# Mutating an antibody Fv against a Streptomyces I36 protein

The target is a peptidase inhibitor family I36 protein from an unclassified Streptomyces.

Target sequence: MRRSVLKARITRSAGVALAAGVIGMGVMTTPAQAAAGSCYRDSICVWSKENFKGRYGRVEAQARHCTSSRSVGARSINNNTRFMLNMYSKTNCKGRVFSLNWGTKMKDGFPFPVKSFKTM

Starting Fv, with heavy (HC) and light (LC) chains each numbered sequentially: VH: EVQLVESGGGLVQPGGSLRLSCAASGFTFDDYEMHWVRQAPGKGLEWVARIGTRSGYSRYADSVKGRFTISADTSKNTAYLQMNSLRAEDTAVYYCARQEVFTIDGPHGFDYWGQGTLVTVSS VL: DIQMTQSPSSLSASVGDRVTITCRASQDNGLEGDNLLAWYQQKPGKAPKLLIYWADELESGVPSRFSGSGSGTDFTLTISSLQPEDFATYYCQQEGIDSWTFGQGTKVEIK

Predicted starting complex, target first:
Amino acid sequence: MRRSVLKARITRSAGVALAAGVIGMGVMTTPAQAAAGSCYRDSICVWSKENFKGRYGRVEAQARHCTSSRSVGARSINNNTRFMLNMYSKTNCKGRVFSLNWGTKMKDGFPFPVKSFKTM
Amino acid sequence: EVQLVESGGGLVQPGGSLRLSCAASGFTFDDYEMHWVRQAPGKGLEWVARIGTRSGYSRYADSVKGRFTISADTSKNTAYLQMNSLRAEDTAVYYCARQEVFTIDGPHGFDYWGQGTLVTVSS
Amino acid sequence: DIQMTQSPSSLSASVGDRVTITCRASQDNGLEGDNLLAWYQQKPGKAPKLLIYWADELESGVPSRFSGSGSGTDFTLTISSLQPEDFATYYCQQEGIDSWTFGQGTKVEIK
Repeated sequence: MRRSVLKARITRSAGVALAAGVIGMGVMTTPAQAAAGSCYRDSICVWSKENFKGRYGRVEAQARHCTSSRSVGARSINNNTRFMLNMYSKTNCKGRVFSLNWGTKMKDGFPFPVKSFKTM
Repeated sequence: EVQLVESGGGLVQPGGSLRLSCAASGFTFDDYEMHWVRQAPGKGLEWVARIGTRSGYSRYADSVKGRFTISADTSKNTAYLQMNSLRAEDTAVYYCARQEVFTIDGPHGFDYWGQGTLVTVSS
Repeated sequence: DIQMTQSPSSLSASVGDRVTITCRASQDNGLEGDNLLAWYQQKPGKAPKLLIYWADELESGVPSRFSGSGSGTDFTLTISSLQPEDFATYYCQQEGIDSWTFGQGTKVEIK
């Protein structure tokens, strides 16, 4: 099976310093103010607009579980889990797909709004 | 029809224990997180604990950490709050509430609450 | 921890009045969304009822005289024309990372 794989598009300016210091380390990043694109340990965090803006969503990791949007979908994501994340153009993990490696963020450049994703 | 029914409240002495239950029906249980929120007599709302029904991952208010344990049994559509080492300041009505969060669109508010169960901690 | 402060703590108003309640967070919730703020109504002896979620979205079945606004650390609930059934206590609530914090409440009483 071959997937269209968009490897983690980590921008050097937006997420690097904060991802290195906060995301993926502890259970709690409170009470310090989290930087753009910060996400809970073992979680997938999503935003409706590029650059970690707009409506925020969160989902705790669960292997091989599909999570869907009921609206416009995600345009930036932090995969702060130990799973590869398959991201889909339609709900229920249907349609076109691309993948994001574990422990990476993607602030923009989506080929489609992500309407669902599945942990692999 | 969505229902959340708390039970297990009562009178207990300081240092004692109680176990609260929140029986849920009328919705897909593991599409929601479960929360406990308490309200002391004449006071405001205080969030107590949260559990993710898919992950089992729990969080607690600082005031109850180490004394209270939230859990959920998905096969019974029920959340629980085990309360140990109870203190007078734990006296309150305890509500369970649900929150939809297993969606890309983000968490809703607590859109459904139970009726509450009274816990009284006194000598 | 984020602390939520409501203003005023109580108010007296007449039917038909426009009522405004504010809620201020001690710090930003650390998540790029203002969509993590909700408002609840509570009447004596009853469980809270969700009015507004995502700062400004009206819950199904809630009258349109209720509205929410605000972003960052400052949020407002407005009742455009107070009705007899609106005399209650109102709470804001914000989700931060691993925390859920209620304001202290605002009691709206009949004048």

The structures here are computed, so read every effect on binding as a prediction rather than a measurement.

## Step 1: HC Pro108 and LC Met32

We begin with proline in place of HC His108, which has no steady target contact, and methionine in place of LC Glu32, which forms a salt bridge with target Lys53. If the binder takes on both mutations, its engagement with the target will likely be enhanced, and this variant becomes the parent sequence.

The pose shifts, and LC Met32 lies against target Tyr40 and Tyr56, while HC Pro108 stays off the target. Packing against aromatic rings may be worth more than the salt bridge, though the proline could also help by shaping CDR-H3.

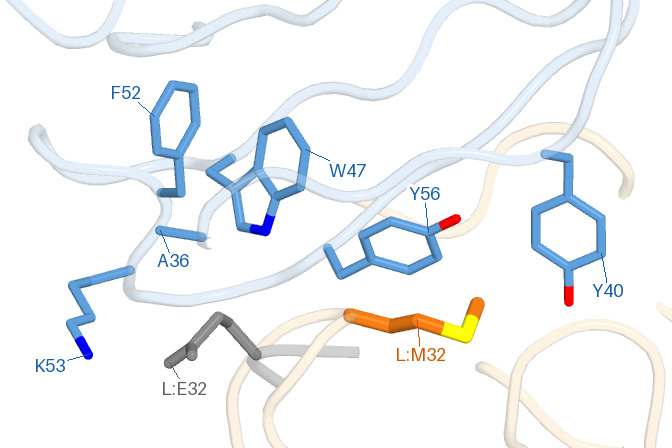
Methionine (orange) in place of LC Glu32 (gray), with target residues including Tyr40, Lys53 and Tyr56 in blue. Each close-up shows one of several predicted models, with close polar atoms joined by dashes; only those that persist from model to model count as bonds in the text.

## Step 2: HC Tyr33 and LC Gly95

Tyrosine goes in place of HC Glu33 and glycine in place of LC Glu95. Both glutamates pair with target Arg58, and LC Glu95 also hydrogen-bonds to target Tyr40. Evaluated for its predicted effect on binding, the pair is strongly unfavorable and is dropped.

No reliable pose emerges. Taking both acidic partners from one arginine is a plausible cause, but their individual costs cannot be separated.

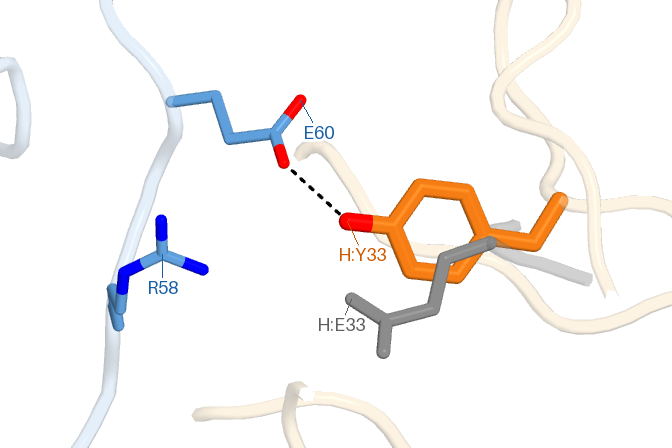
Tyrosine in place of HC Glu33, with target Arg58 and Glu60.

## Step 3: HC Thr57, LC Asp36 and LC Thr98

This step puts threonine in place of HC Tyr57, aspartate in place of LC Leu36 and threonine in place of LC Asp98. The tyrosine rests against target Asp42 and Glu60, hydrogen-bonding to the former; the leucine covers target Tyr56; and LC Asp98 grazes target Tyr40. The three together are predicted to weaken binding, so the parent sequence stands.

The pose is too uncertain to read. My suspicion is that a carboxylate is a poor substitute for leucine against an aromatic ring.

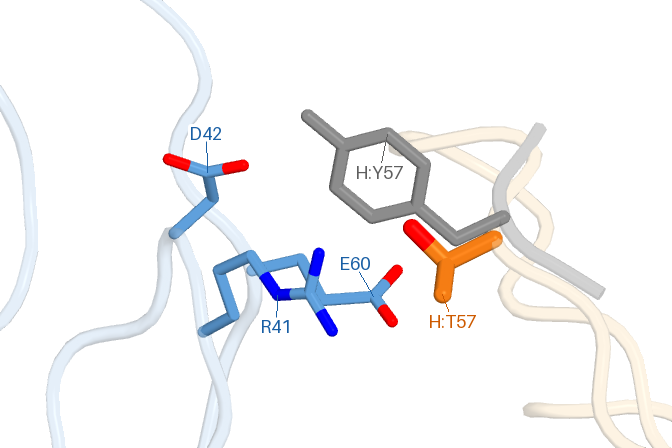
Threonine in place of HC Tyr57, overlaid on the earlier pose, with target Arg41, Asp42 and Glu60.

## Step 4: HC Ser57, HC Glu101 and LC Glu98

Now serine goes in place of HC Tyr57, the neighbor of target Asp42 and Glu60. Glutamate goes in place of both HC Val101, which brushes target Arg58 and Val59, and LC Asp98, which brushes target Tyr40. When these mutations are modeled, the complex is stabilized, and all three carry forward.

LC Glu98 packs against target Tyr40 and Arg41, making a salt bridge with the arginine and a hydrogen bond to its backbone. The extra methylene probably supplies the reach, though other changes may share the credit. HC Glu101 rests against target Val59, HC Ser57 just reaches target Glu60, and HC Arg59 meets target Arg41. HC Phe102 gains packing with target Tyr56 and a backbone hydrogen bond with target Arg58, while HC Asp105 loses its bond to target Ser69.

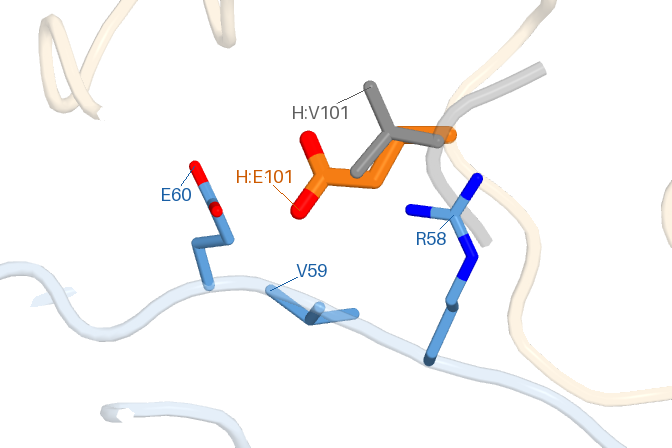
Glutamate in place of HC Val101, with target Arg58, Val59 and Glu60.

## Step 5: LC Ile57 and LC Pro96

Isoleucine goes in place of LC Glu57, which pairs with target Arg55, and proline in place of LC Gly96, whose backbone hydrogen-bonds to target Tyr40. The prediction is that they seem to hurt binding, and neither is kept.

LC Ile57 only skims the arginine, and LC Pro96 has no steady contact. Losing both polar interactions probably outweighs new packing between HC Asp105 and target Ser71.

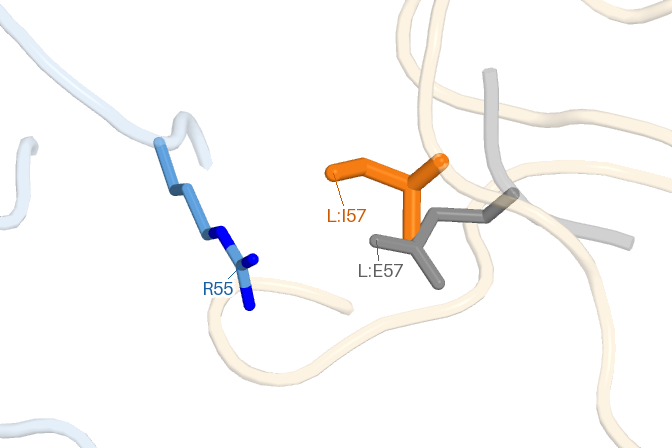
Isoleucine in place of LC Glu57, with target Arg55.

## Step 6: HC Lys59, LC Leu30 and LC Phe31

Here we have lysine in place of HC Arg59, leucine in place of LC Gly30 and phenylalanine in place of LC Leu31. The arginine lies against target Arg41 despite their like charges, the glycine grazes target Ala34, Ala35 and Ser38, and LC Leu31 contacts target Tyr56. If the binder takes on this set, its engagement will likely be severely impaired, so the set is discarded.

HC Lys59 and LC Leu30 hold no steady contacts, and LC Phe31 sits on target Ala34 and Ser38. HC Asp105 regains its bond to target Ser69, but HC Phe102 loses its step 4 gains and HC Arg54 its bond to target Gln62. Reduced packing around target Tyr56 may be part of the cost.

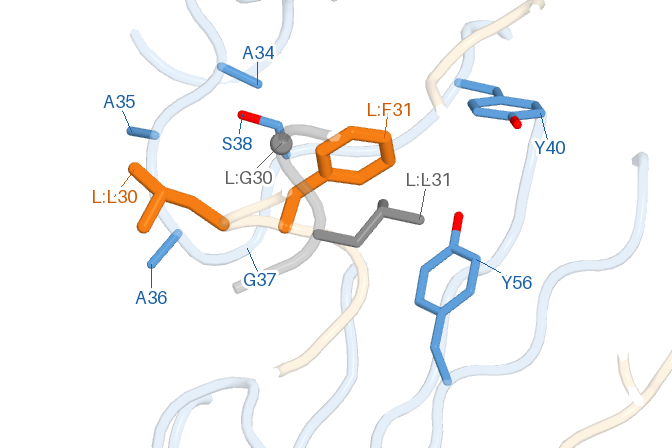
Phenylalanine in place of LC Leu31 and leucine in place of LC Gly30, with target residues including Ala34, Ser38 and Tyr56.

## Step 7: LC Gln59

Glutamine goes in place of LC Glu59, a CDR-L2 residue without a steady target contact. The computed call on binding is about neutral, and the parent sequence stays.

The glutamine finds no partner either, which suggests that this charge matters little.

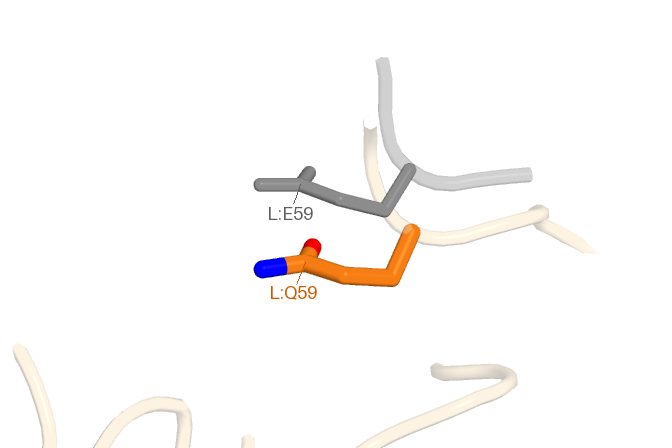
Glutamine in place of LC Glu59, with no target residue near enough to draw.

## Step 8: HC Lys50, HC Ile54 and HC Tyr102

This step puts lysine in place of HC Arg50, isoleucine in place of HC Arg54 and tyrosine in place of HC Phe102. HC Arg50 pairs with target Glu60, HC Arg54 packs and hydrogen-bonds with target Gln62 and His65, and the phenylalanine runs along target Tyr56, Gly57 and Arg58. In the computational screen, the trio is predicted to weaken binding greatly and is not retained.

The binder cannot be placed with confidence. Isoleucine cannot reproduce arginine's side-chain hydrogen bonds, and the tyrosine hydroxyl may be hard to accommodate, but neither explanation is isolated here.

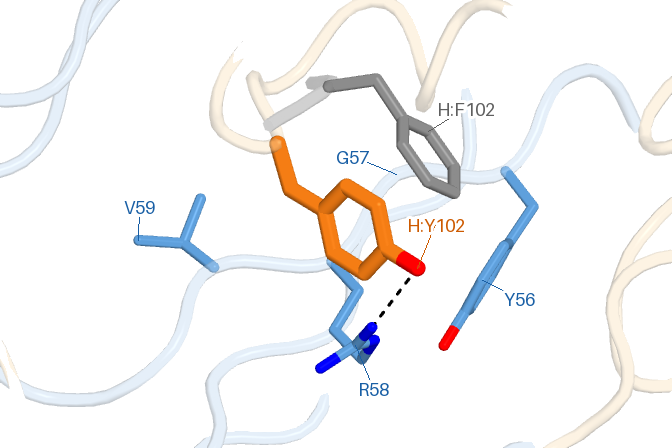
Tyrosine in place of HC Phe102, with target Tyr56, Gly57, Arg58 and Val59.

## Step 9: HC Arg57 and LC Asp54

Arginine goes in place of HC Ser57, which lightly touches target Glu60, and aspartate in place of LC Trp54, which lies against target Arg55. When the pair is modeled, the complex is sharply destabilized, and both are dropped.

LC Asp54 forms a salt bridge with target Arg55, while HC Arg57 merely grazes target Asp42 and Glu60. HC Arg59 and HC Phe102 lose the contacts gained in step 4. One reading is that a new ion pair cannot replace the broad face of an indole.

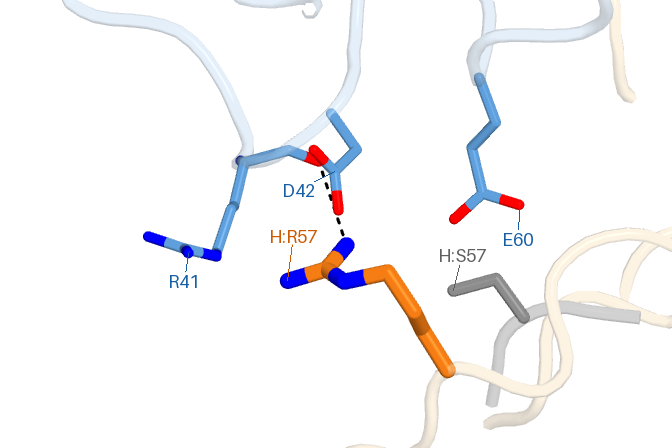
Arginine in place of HC Ser57, with target Arg41, Asp42 and Glu60.

## Step 10: HC Lys50, HC Ala109 and LC Tyr99

Lysine again goes in place of HC Arg50, which pairs with target Glu60 close to target Arg58. With it come alanine in place of HC Gly109 and tyrosine in place of LC Ser99, two positions without steady target contacts. By prediction, the combination seems to help binding, and it joins the parent sequence.

HC Lys50 keeps the salt bridge, so lysine alone is unlikely to explain step 8. The pose shifts: HC Phe102 trades its step 4 gains for packing with target Val46 and Val59, and HC Arg54 loses its bond to target Gln62. HC Ala109 and LC Tyr99 remain off the target, so any contribution is presumably indirect.

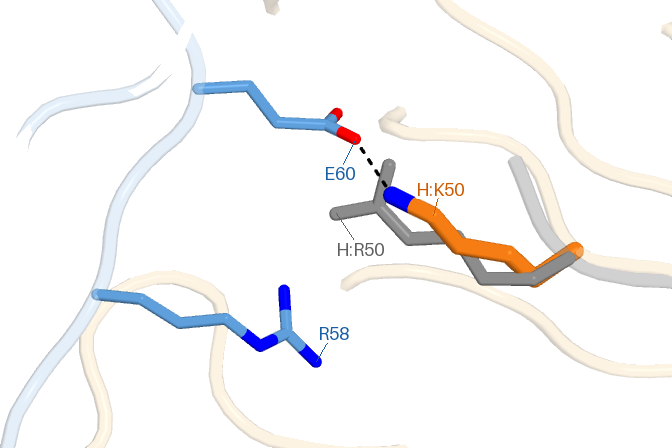
Lysine in place of HC Arg50, with the earlier binder overlaid on the new pose beside target Arg58 and Glu60.

## Step 11: HC Trp102 and LC Ser30

Tryptophan goes in place of HC Phe102, now nestled among target residues including Val46, Val59, Thr67 and Phe117. Serine goes in place of LC Gly30, which skims target Ala35 and Ser38. If the binder adopts both, engagement will likely be much impaired, so the parent sequence is unchanged.

HC Trp102 occupies much the same site and hydrogen-bonds to the backbone of target Ser68, while LC Ser30 has no steady contact. The pose shifts, with LC Leu31 leaving target Tyr56 and the LC Met32 backbone bonding to target Trp47. The larger ring may fit only at the expense of packing elsewhere.

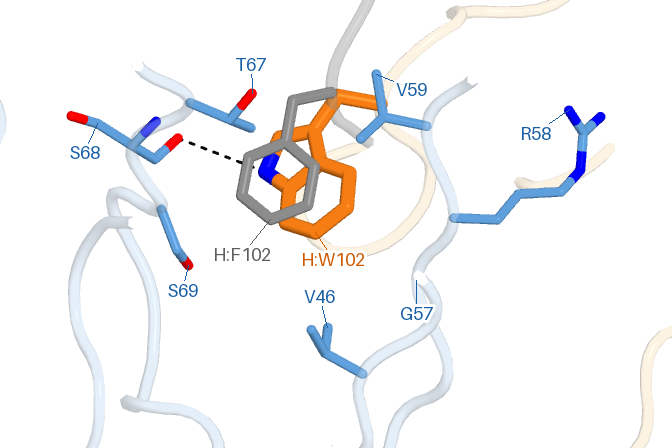
Tryptophan in place of HC Phe102, with target residues including Val46, Val59, Thr67 and Ser68.

## Step 12: LC Pro30

Proline goes in place of LC Gly30, still in light contact with target Ala35 and Ser38. Evaluated computationally for binding, this mutation gets a favorable call and is kept.

The proline only brushes target Ala34, Ala35 and Ser38, which hardly explains the gain. As the pose shifts, HC Thr103 bonds to the backbone of target Tyr56 and HC Ile104 meets target Ser48, while HC Asp105 loses a bond to target Ser69. A stiffer CDR-L1 may favor this seating.

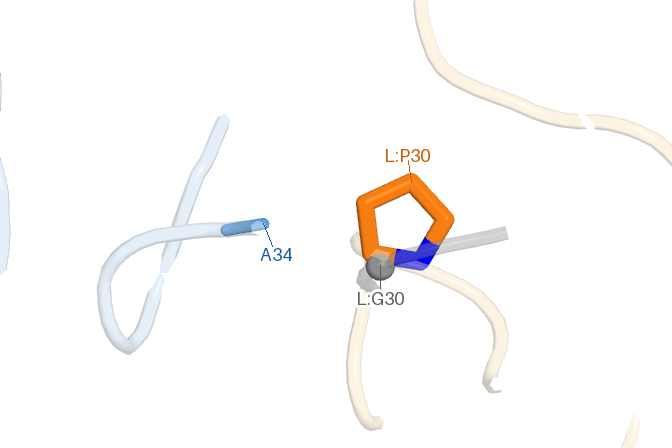
Proline in place of LC Gly30, with target Ala34.

## Step 13: HC Val54

Valine goes in place of HC Arg54, which packs and hydrogen-bonds with target Gln62 and His65 in the current parent sequence. The screen predicts weaker binding, so the arginine stays.

HC Val54 retains only the packing with target Gln62. As step 8 also suggests, this position probably needs both reach and hydrogen-bond donors.

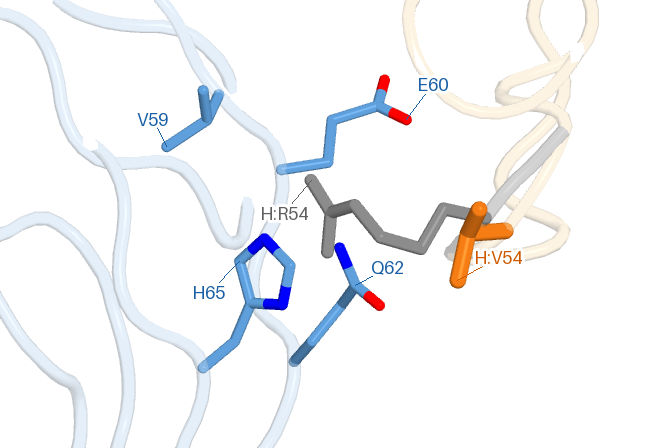
Valine in place of HC Arg54, with target Val59, Glu60, Gln62 and His65.

## Step 14: HC Gly57 and HC Val107

Glycine goes in place of HC Ser57, now resting against target Glu60, and valine in place of HC Pro107, which lacks a steady contact. When both are modeled, the complex is stabilized, and they carry forward.

HC Gly57 scarcely reaches target Glu60, and HC Val107 stays off the target. However, HC Arg59 gains a salt bridge with that glutamate, and LC Trp54 meets target Tyr56. HC Asp105 gains a backbone bond to target Arg70 but loses packing with target Ser69 and a bond to target Ser71. The benefit is probably indirect, through extra room or altered loop shape.

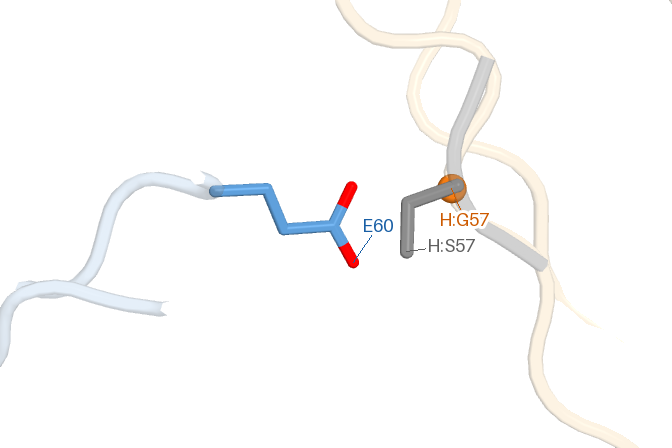
Glycine in place of HC Ser57, with target Glu60.

## The resulting design and what the target wants

The step 14 design is the best overall, predicted to bind far better than the starting Fv, with a confidently modeled interface.

Final sequence: VH: EVQLVESGGGLVQPGGSLRLSCAASGFTFDDYEMHWVRQAPGKGLEWVAKIGTRSGGSRYADSVKGRFTISADTSKNTAYLQMNSLRAEDTAVYYCARQEEFTIDGVPAFDYWGQGTLVTVSS VL: DIQMTQSPSSLSASVGDRVTITCRASQDNPLMGDNLLAWYQQKPGKAPKLLIYWADELESGVPSRFSGSGSGTDFTLTISSLQPEDFATYYCQQEGIEYWTFGQGTKVEIK

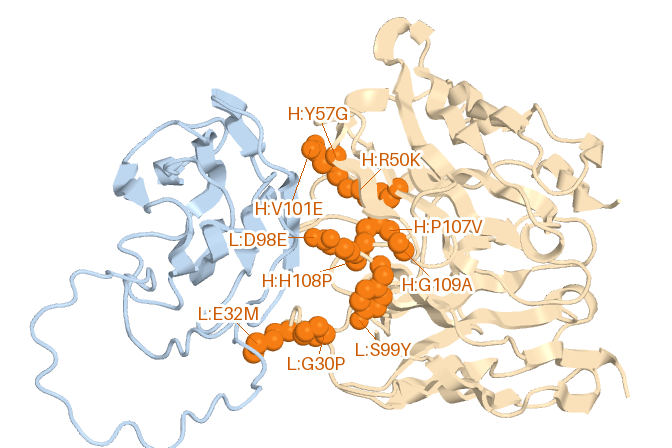
The whole final complex, with the target pale blue, the binder pale orange and side chains that differ from the start as orange spheres.

The predictions favor a nonpolar center. HC Phe102 sits among target Val46, Val59 and Phe117, and HC Ile104 lies against target Val72 and Ala74. LC Leu31, LC Leu36 and LC Trp54 cover target Tyr56, while LC Ile97 and LC Trp100 meet target Tyr40.

Around this center, they favor acids facing the target's arginines: HC Glu33 and LC Glu95 for Arg58, LC Glu57 and LC Asp34 for Arg55, and LC Glu98 for Arg41. Target Glu60 takes the basic HC Lys50 and HC Arg59, and target Gln62 and His65 suit a long hydrogen-bond donor, HC Arg54. At the rim, the preferred design carries LC Pro30 and the small HC Gly57.

The predictions argue against removing those acids, enlarging HC Phe102, putting aspartate in place of LC Leu36 or LC Trp54, or putting a short hydrophobic residue in place of HC Arg54. Only the preferences for HC Arg54 and LC Pro30 rest on single mutations; the others are inferred from combined mutations and modeled contacts.